Q: The target is a bacterial DUF2442 domain-containing protein: MTTRAVSVNFDDDAMWVALEDGRTIGVPLAWFPRLLGASAEERAAVEISPFGLHWAGLDEDISLS

The starting antibody Fv, numbered sequentially along its heavy (HC) and light (LC) chains, is: VH: QVQLVQSGAEVKKPGSSVKVSCKASGGIFDDYAINWVRQAPGQGLEWMGGIIQIFDPTNYAQKFQGRVTITADKSTSTAYMELSSLRSEDTAVYYCARGNLTNKEYRIAMDVWGQGTTVTVSS VL: QSVLTQPPSASGTPGQRVTISCSGSSSNIGAVAVNWYQQLPGTAPKLLIYDNNKRPSGVPDRFSGSKSGTSASLAISGLQSEDEADYYCAAWDRSLGHDVFGGGIKLTVL

Structure prediction before any mutation:
């Protein structure tokens, strides 16, 4: 709970979340159906907060717990 | 070194539920995807579902959708798998296993396994 | 009904080289890395090969992996009696969004 997301990048199959402590976490898009079905522009429209990731255009929230 | 220690054997009646725990020690629990894999007597390995600790999403194999619930308690570094509406064919050894998501090949194998939990479903 | 197909059994004698096969598809082996697991009788599976051909610490170099197209192979040279085990291939499946296992192959050392 002590680290925060800094940036998010995508490849064809994964979302890569860079964390404040220098780690990068790679998660499969298949686990996030709204992101999997989204365009590159929709995926890129992410709001990063201390508590997680939010896509207003997709109505998707991913908590960083 | 990372270890996964599972709860003990269970004997259950058809129609009941079982909840198996998997406690991780060592490493950073937030970096793990915890997978649940079962093996019926004399049969192969069958992936059931998993949870990505840092984001808490779950993914379930279609066969188990609606019957399996996978959770995690970050304060105790423990994952849980609950299987409901048990049948005799659910008799199996249930394993937890981790994948480490900080590797750039985030699809890296399940490199640490729990010892397994035998669940027997009989009337 | 495994997504990945393995023959049910194989055998060899001590000192021989044995090759264990695994067939998949473009959504798994054809797209992503293959892992191999060894399961000795009565024990939990153990990671044997990851990322197609890499060995974790403690796995002897007589175990080697390779893949071509949608198929993968595990080779065991200098076969020993302790190699008698079940062997599973596994790969991430892009359409399912999770790992899938082969049906397993029982290796008998004669």
């Amino acid at each position: 709970m002590t680290t925060r997301a800094v940036s998010v990048n995508f490849d064809d199959d994964a979302m890569w979340v860079a964390l404040e402590d220098g780690r990068t976490i790679g998660v499969p898009l298949a686990w996030f159906p709204r992101l999997l079905g989204a365009s590159a522009e929709e995926r890129a429209a992410v709001e990063i907060s201390p508590f997680g990731l939010h896509w207003a255009g997709l109505d998707e929230d991913i908590s960083l717990s | 070194q990372v270890q996964l220690v599972q709860s003990g054997a269970e004997v259950k009646k058809p129609g009941s539920s079982v909840k198996v725990s998997c406690k991780a020690s060592g490493g950073i629990f937030d970096d793990y995807a915890i997978n649940w894999v079962r093996q019926a007597p004399g049969q192969g390995l069958e992936w059931m579902g998993g949870i990505i600790q840092i984001f808490d999403p779950t993914n379930y194999a279609q066969k188990f959708q609606g019957r399996v619930t996978i959770t995690a308690d970050k304060s105790t570094s423990t994952a849980y798998m609950e299987l409901s509406s048990l049948r005799s064919e659910d008799t199996a050894v249930y394993y937890c296993a981790r994948g480490n998501l900080t590797n750039k090949e985030y699809r890296i194998a399940m490199d640490v396994w729990g010892q397994g939990t035998t669940v027997t479903v009989s009337s | 009904q495994s997504v990945l197909t393995q023959p049910p059994s194989a055998s060899g004698t001590p000192g021989q080289r044995v090759t264990i096969s695994c067939s998949g598809s473009s959504s798994n082996i054809g797209a992503v890395a293959v892992n191999w697991y060894q399961q000795l009788p009565g024990t939990a599976p153990k990671l044997l090969i990851y990322d197609n051909n890499k060995r974790p610490s403690g796995v002897p170099d007589r175990f080697s992996g390779s893949k071509s197209g949608t198929s993968a192979s595990l080779a065991i040279s200098g076969l020993q009696s302790e190699d008698e085990a079940d062997y599973y291939c596994a790969a991430w499946d892009r359409s399912l969004g999770h790992d899938v296992f082969g049906g397993g192959i029982k290796l008998t050392v004669l």

A: All structures and binding outcomes here are predicted by a computer model of the interface, rather than measured.

Q: What does LC Gly97→Gln do in the first round?

A: This CDR-L3 glycine only grazes target Ala30 and Trp31. Predicted affinity is essentially unchanged, so the start remains the running best. Glutamine brushes target Ala30 and Leu36 without finding a firm partner, while HC Phe55 picks up packing against target Phe32.

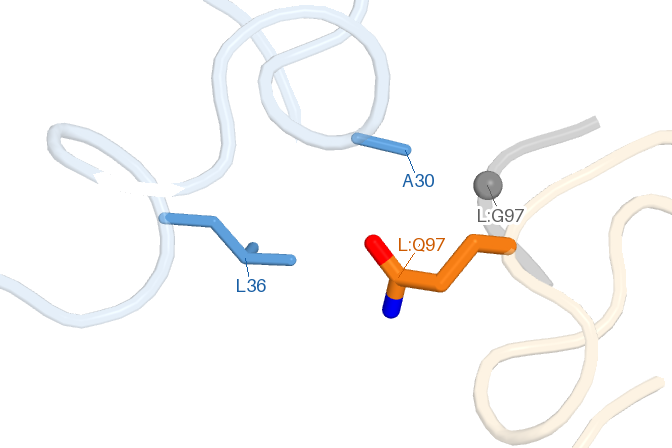
LC Gly97→Gln near target Ala30 and Leu36, with the old side chain gray, the new one orange and target residues blue. Here and below, any dashes link polar atoms that lie close in one sampled model; the description keeps to bonds found in a majority of the models.

Q: What about LC Arg94→Tyr, in the same loop?

A: The arginine forms a salt bridge with target Asp13. The calculation has no clear preference, and arginine stays. Tyrosine gives up the charge pair and just reaches target Leu36, suggesting that this bridge contributes little.

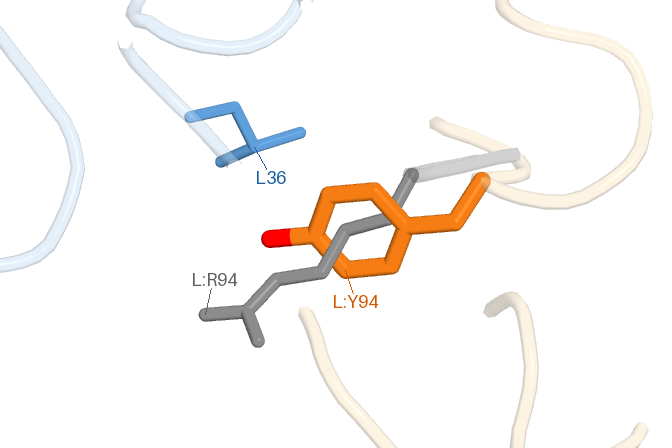
LC Arg94→Tyr beside target Leu36.

Q: And LC Gly97→Pro?

A: Again the glycine is at the fringe of target Ala30 and Trp31. The predicted effect is neutral, and the substitution is set aside. Proline rests against Ala30, but HC Arg107 loses its salt bridge to target Asp13, so gain and loss may cancel.

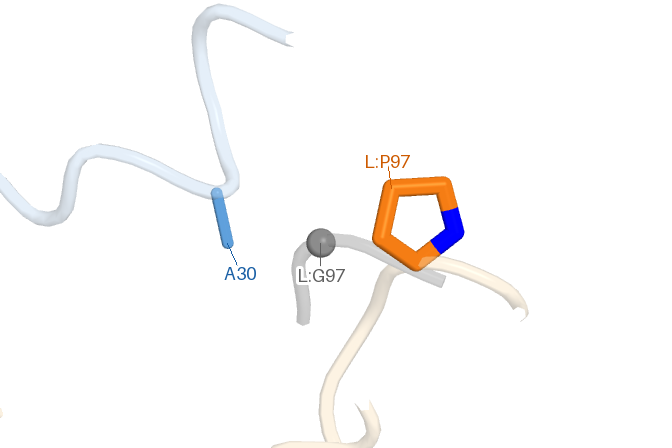
LC Gly97→Pro next to target Ala30.

Q: How does HC Ile108→Phe fare in CDR-H3?

A: The isoleucine has no consistent contact with the target. This variant is predicted to bind more tightly and becomes the running best. Phenylalanine lies against target Ala14, Trp16, Gly26 and Pro28, and LC Trp92 gains contact with target Asp13. The larger ring probably covers a nonpolar patch on the target's strands that isoleucine cannot reach.

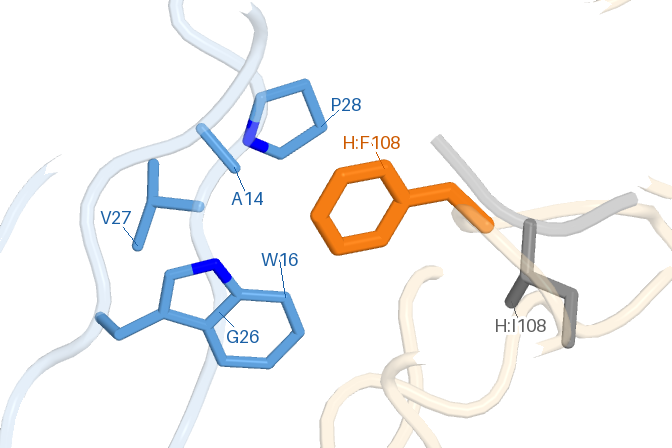
HC Ile108→Phe among target Ala14, Trp16, Gly26, Val27 and Pro28.

Q: What happens with HC Ile28→Asp?

A: This CDR-H1 isoleucine makes glancing contact with target Arg23. Predicted affinity holds level, so isoleucine is retained. Aspartate does form a salt bridge with Arg23, but the cost of taking both charges out of water may offset their attraction.

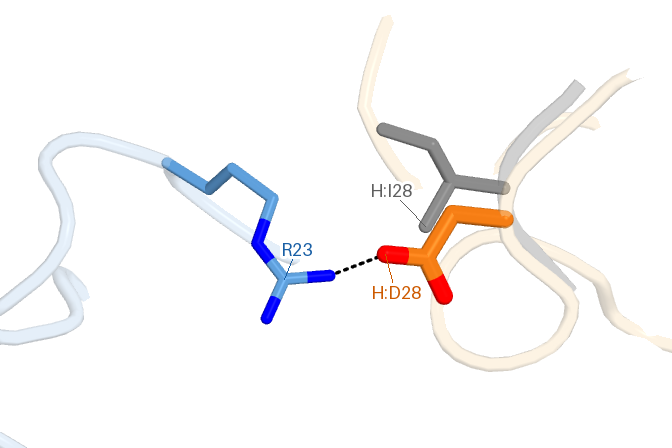
HC Ile28→Asp beside target Arg23.

Q: And HC Phe108→Glu?

A: The ring covers target Ala14, Trp16, Gly26 and Pro28. Replacing it is disfavored by the calculation, and phenylalanine stays. Glutamate keeps only the Pro28 contact. A flexible, charged side chain seems a poor match for this largely nonpolar surface.

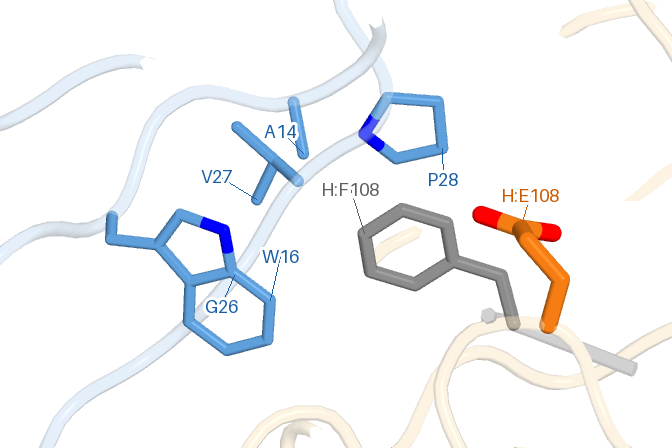
HC Phe108→Glu among target Ala14, Trp16, Gly26, Val27 and Pro28.

Q: What does HC Leu101→Val do?

A: This CDR-H3 leucine sits against target Ile25 and shares a backbone hydrogen bond with target Gly26. Predicted binding hardly moves, and leucine remains. Valine preserves both interactions, while HC Asp31 also meets Ile25. A bond between backbones needs no particular side chain, which may explain the tolerance.

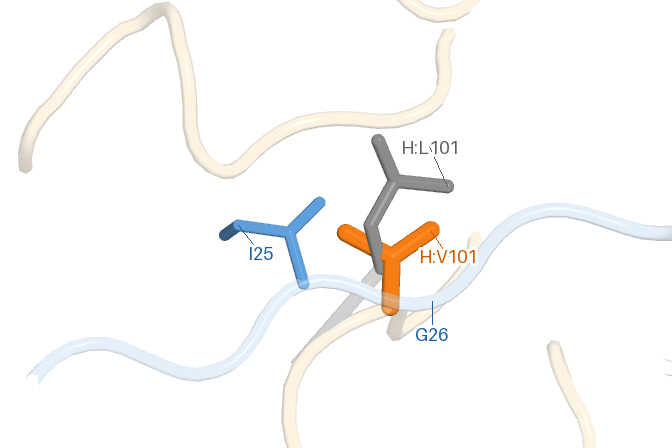
HC Leu101→Val by target Ile25 and Gly26.

Q: How about HC Gly50→Trp in CDR-H2?

A: The glycine lies just within reach of target Trp31. Predicted affinity falls, so the substitution is dropped. Tryptophan presses against target Pro28 and Trp31, but HC Phe55, Pro57 and Phe108 lose their packing with target Ile25, Phe32 and Trp16, respectively. Its bulk likely wedges the neighboring surfaces apart.

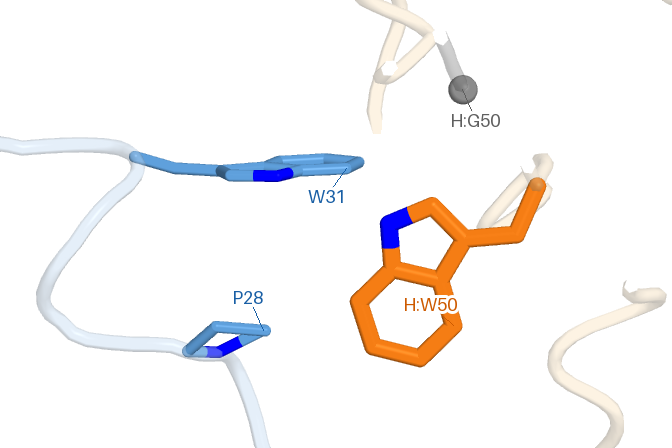
HC Gly50→Trp with target Pro28 and Trp31.

Q: In that same loop, what about HC Ile54→Ser?

A: The isoleucine leans on target Leu64 and hydrogen-bonds through its backbone to target Ser65. The serine variant is predicted to bind more weakly and is not kept. Only faint contacts with target Ile25, Ser63, Leu64 and Ser65 remain here, although HC Ile52 gains packing against target Pro28. Serine is probably too small and polar for these hydrophobic neighbors.

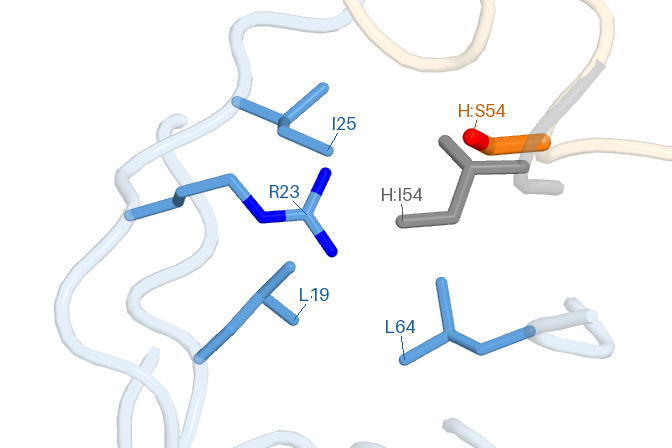
HC Ile54→Ser amid target Leu19, Arg23, Ile25 and Leu64.

Q: What comes of LC Arg94→Leu?

A: In the running best, the arginine pairs with target Asp13 and lies against target Leu36. The computed effect is negligible, leaving arginine in place. Leucine keeps the Leu36 contact without the salt bridge, and LC Trp92 loses its packing with Asp13. As with tyrosine, the charge appears dispensable.

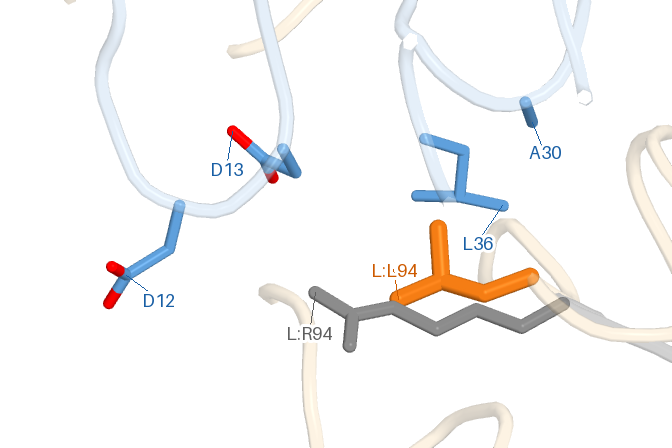
LC Arg94→Leu near target Asp12, Asp13, Ala30 and Leu36.

Q: And LC Trp92→Leu?

A: This CDR-L3 tryptophan contacts target Asp13, Pro28 and Ala30. Predicted affinity rises sharply, making this the running best. Leucine keeps Pro28 and Ala30 but leaves Asp13, and HC Asp31 gains contact with target Ile25. A smaller side chain may fit with less crowding, though the contacts alone do not explain so large a gain.

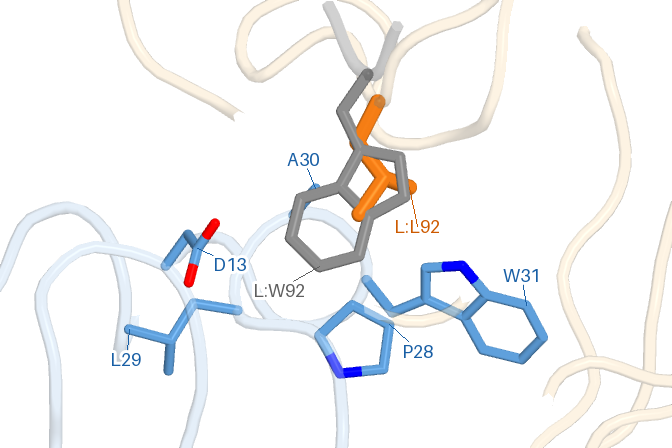
LC Trp92→Leu with target Asp13, Pro28, Leu29, Ala30 and Trp31.

Q: What does HC Ala33→Leu do in CDR-H1?

A: The alanine makes no stable target contact. The calculation rates both versions about equally, so alanine stays. Leucine reaches target Pro28 and Trp31, and HC Gln53 gains a backbone hydrogen bond to target Ser65. However, HC Asp31 and Phe108 lose their packing with target Ile25 and Trp16, respectively, perhaps an even trade.

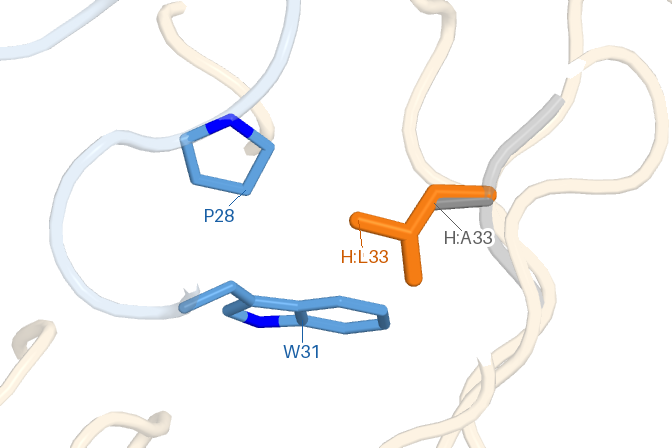
HC Ala33→Leu beside target Pro28 and Trp31.

Q: How does HC Arg107→Lys compare?

A: This CDR-H3 arginine forms salt bridges with target Asp11 and Asp13. Predicted affinity is much the same, and arginine is retained. Lysine pairs only with Asp13, and HC Asp31 slips off target Ile25. The Asp11 bridge apparently adds little.

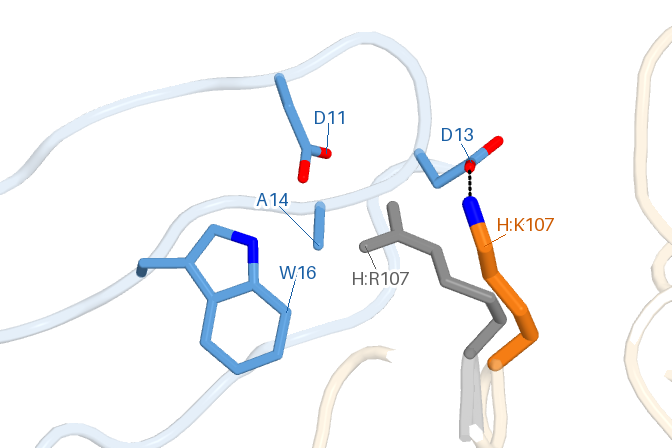
HC Arg107→Lys near target Asp11, Asp13, Ala14 and Trp16.

Q: What about HC Pro57→Thr?

A: This CDR-H2 proline rests on target Phe32. The predicted effect is positive, and threonine joins the running best. It contacts both Trp31 and Phe32 of the target, while HC Gln53 gains a backbone hydrogen bond to target Ser65 and HC Asp31 loses its packing with target Ile25. Removing proline's backbone constraint may let the loop settle against the aromatic pair.

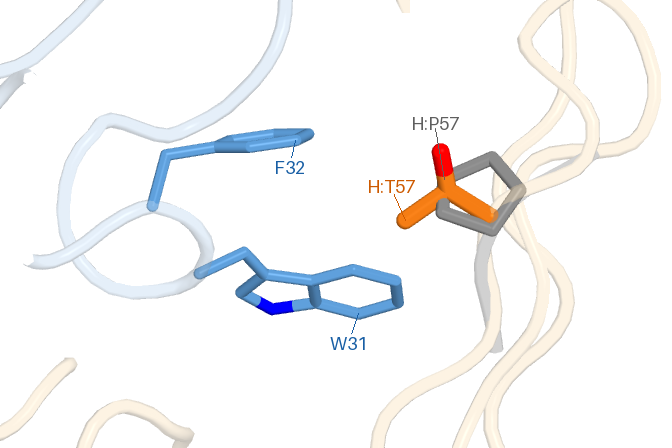
HC Pro57→Thr by target Trp31 and Phe32.

Q: With that threonine present, how does HC Ala33→Leu fare?

A: The alanine still has no regular partner on the target. Once more, predicted binding is unmoved and leucine is left out. It meets target Pro28 and Trp31 as before, and HC Trp47 in the framework also reaches Trp31. The contacts do not show why the added packing brings no benefit.

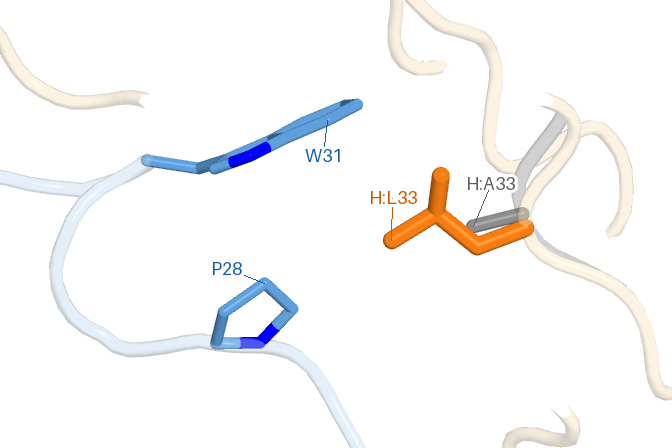
HC Ala33→Leu with target Pro28 and Trp31.

Q: And LC Gly97→Tyr?

A: The glycine skims target Ala30 and Trp31. The substitution is computed to be neutral and is not carried forward. Tyrosine spreads over target Ala30, Pro33 and Leu36, while HC Trp47 and Leu101 gain packing with target Trp31 and Gly26, respectively. But LC Arg94 ends up near target Arg43, and repulsion may offset those gains.

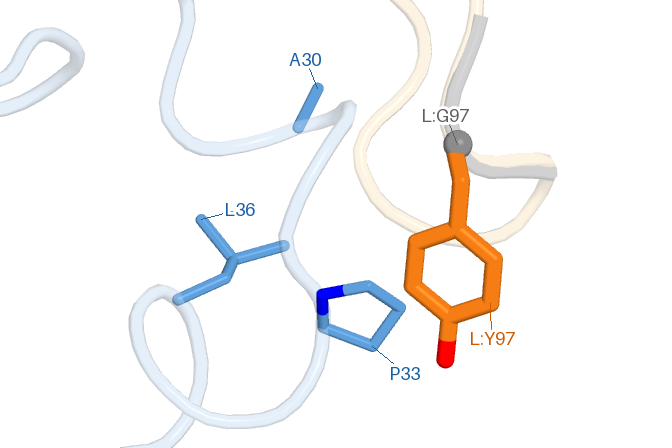
LC Gly97→Tyr near target Ala30, Pro33 and Leu36.

Q: What happens in the round combining HC Ala33→Val/Gln53→Val/Asn100→Asp?

A: Beforehand, only Gln53 engages the target, through a backbone hydrogen bond to Ser65. The combination is favored by the calculation and becomes the running best. HC Val33 sits against target Trp31, whereas HC Val53 and Asp100 make no lasting contact.

Elsewhere, HC Trp47, Ile52 and Leu101 gain packing with target Trp31, Phe32 and Gly26, respectively. HC Ile54 loses its bond to the backbone of target Ser65, HC Thr57 leaves target Trp31, and HC Phe108 leaves target Trp16. Repacking around Trp31 might help, but no single substitution can be credited.

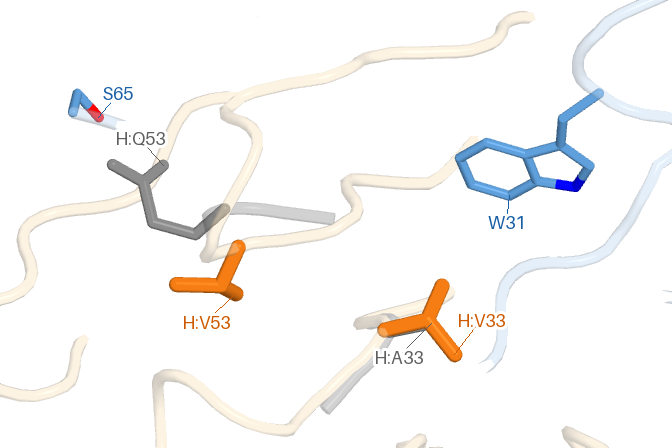
HC Ala33→Val/Gln53→Val with target Trp31 and Ser65.

Q: What does HC Arg107→Asn do?

A: The arginine still bridges target Asp11 and Asp13. Predicted affinity shows no clear shift, so the running best stands. Asparagine loses both bridges and merely brushes Asp13. Together with the lysine result, this suggests little net reward for charge here.

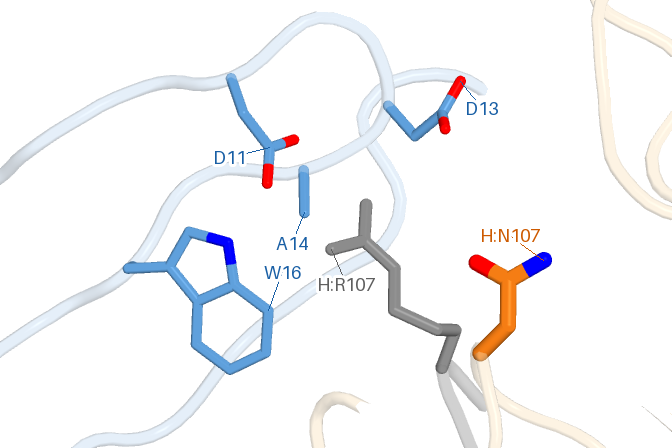
HC Arg107→Asn near target Asp11, Asp13, Ala14 and Trp16.

Q: Which design ranks highest overall?

A: It carries HC Ala33→Val/Gln53→Val/Pro57→Thr/Asn100→Asp/Ile108→Phe and LC Trp92→Leu. Its interface is modelled with confidence, and it is predicted to bind far more tightly than the start.

Its sequence is: VH: QVQLVQSGAEVKKPGSSVKVSCKASGGIFDDYVINWVRQAPGQGLEWMGGIIVIFDTTNYAQKFQGRVTITADKSTSTAYMELSSLRSEDTAVYYCARGDLTNKEYRFAMDVWGQGTTVTVSS VL: QSVLTQPPSASGTPGQRVTISCSGSSSNIGAVAVNWYQQLPGTAPKLLIYDNNKRPSGVPDRFSGSKSGTSASLAISGLQSEDEADYYCAALDRSLGHDVFGGGIKLTVL

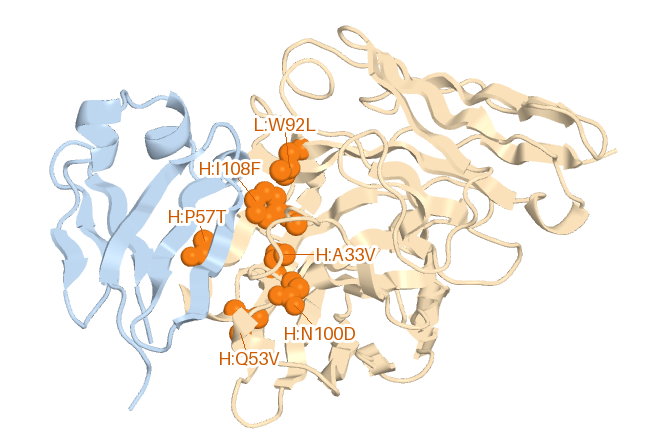
The final complex, with the target pale blue, the binder pale orange and side chains that differ from the start as orange spheres.

Q: What does this target want from a binder?

A: The predictions favor well-sized nonpolar side chains along the target's strands and around its Trp31 and Phe32. At HC 108, phenylalanine is preferred for covering target Ala14 and Gly26 through Pro28. At LC 92, leucine is strongly preferred to tryptophan beside target Pro28 and Ala30.

HC Ile52, Ile54 and Phe55 provide hydrophobic cover for target Ile25, Val27 and Leu64, and threonine is favored over proline at HC 57. HC Val33, Trp47 and Asn59 surround target Trp31. Either leucine or valine at HC 101 supports the backbone bond to target Gly26.

The calculation is largely indifferent to the salt bridges tested at HC 28, HC 107 and LC 94, and to extra contact at LC 97. It argues against glutamate at HC 108, a small polar residue like serine at HC 54, and tryptophan's bulk at HC 50.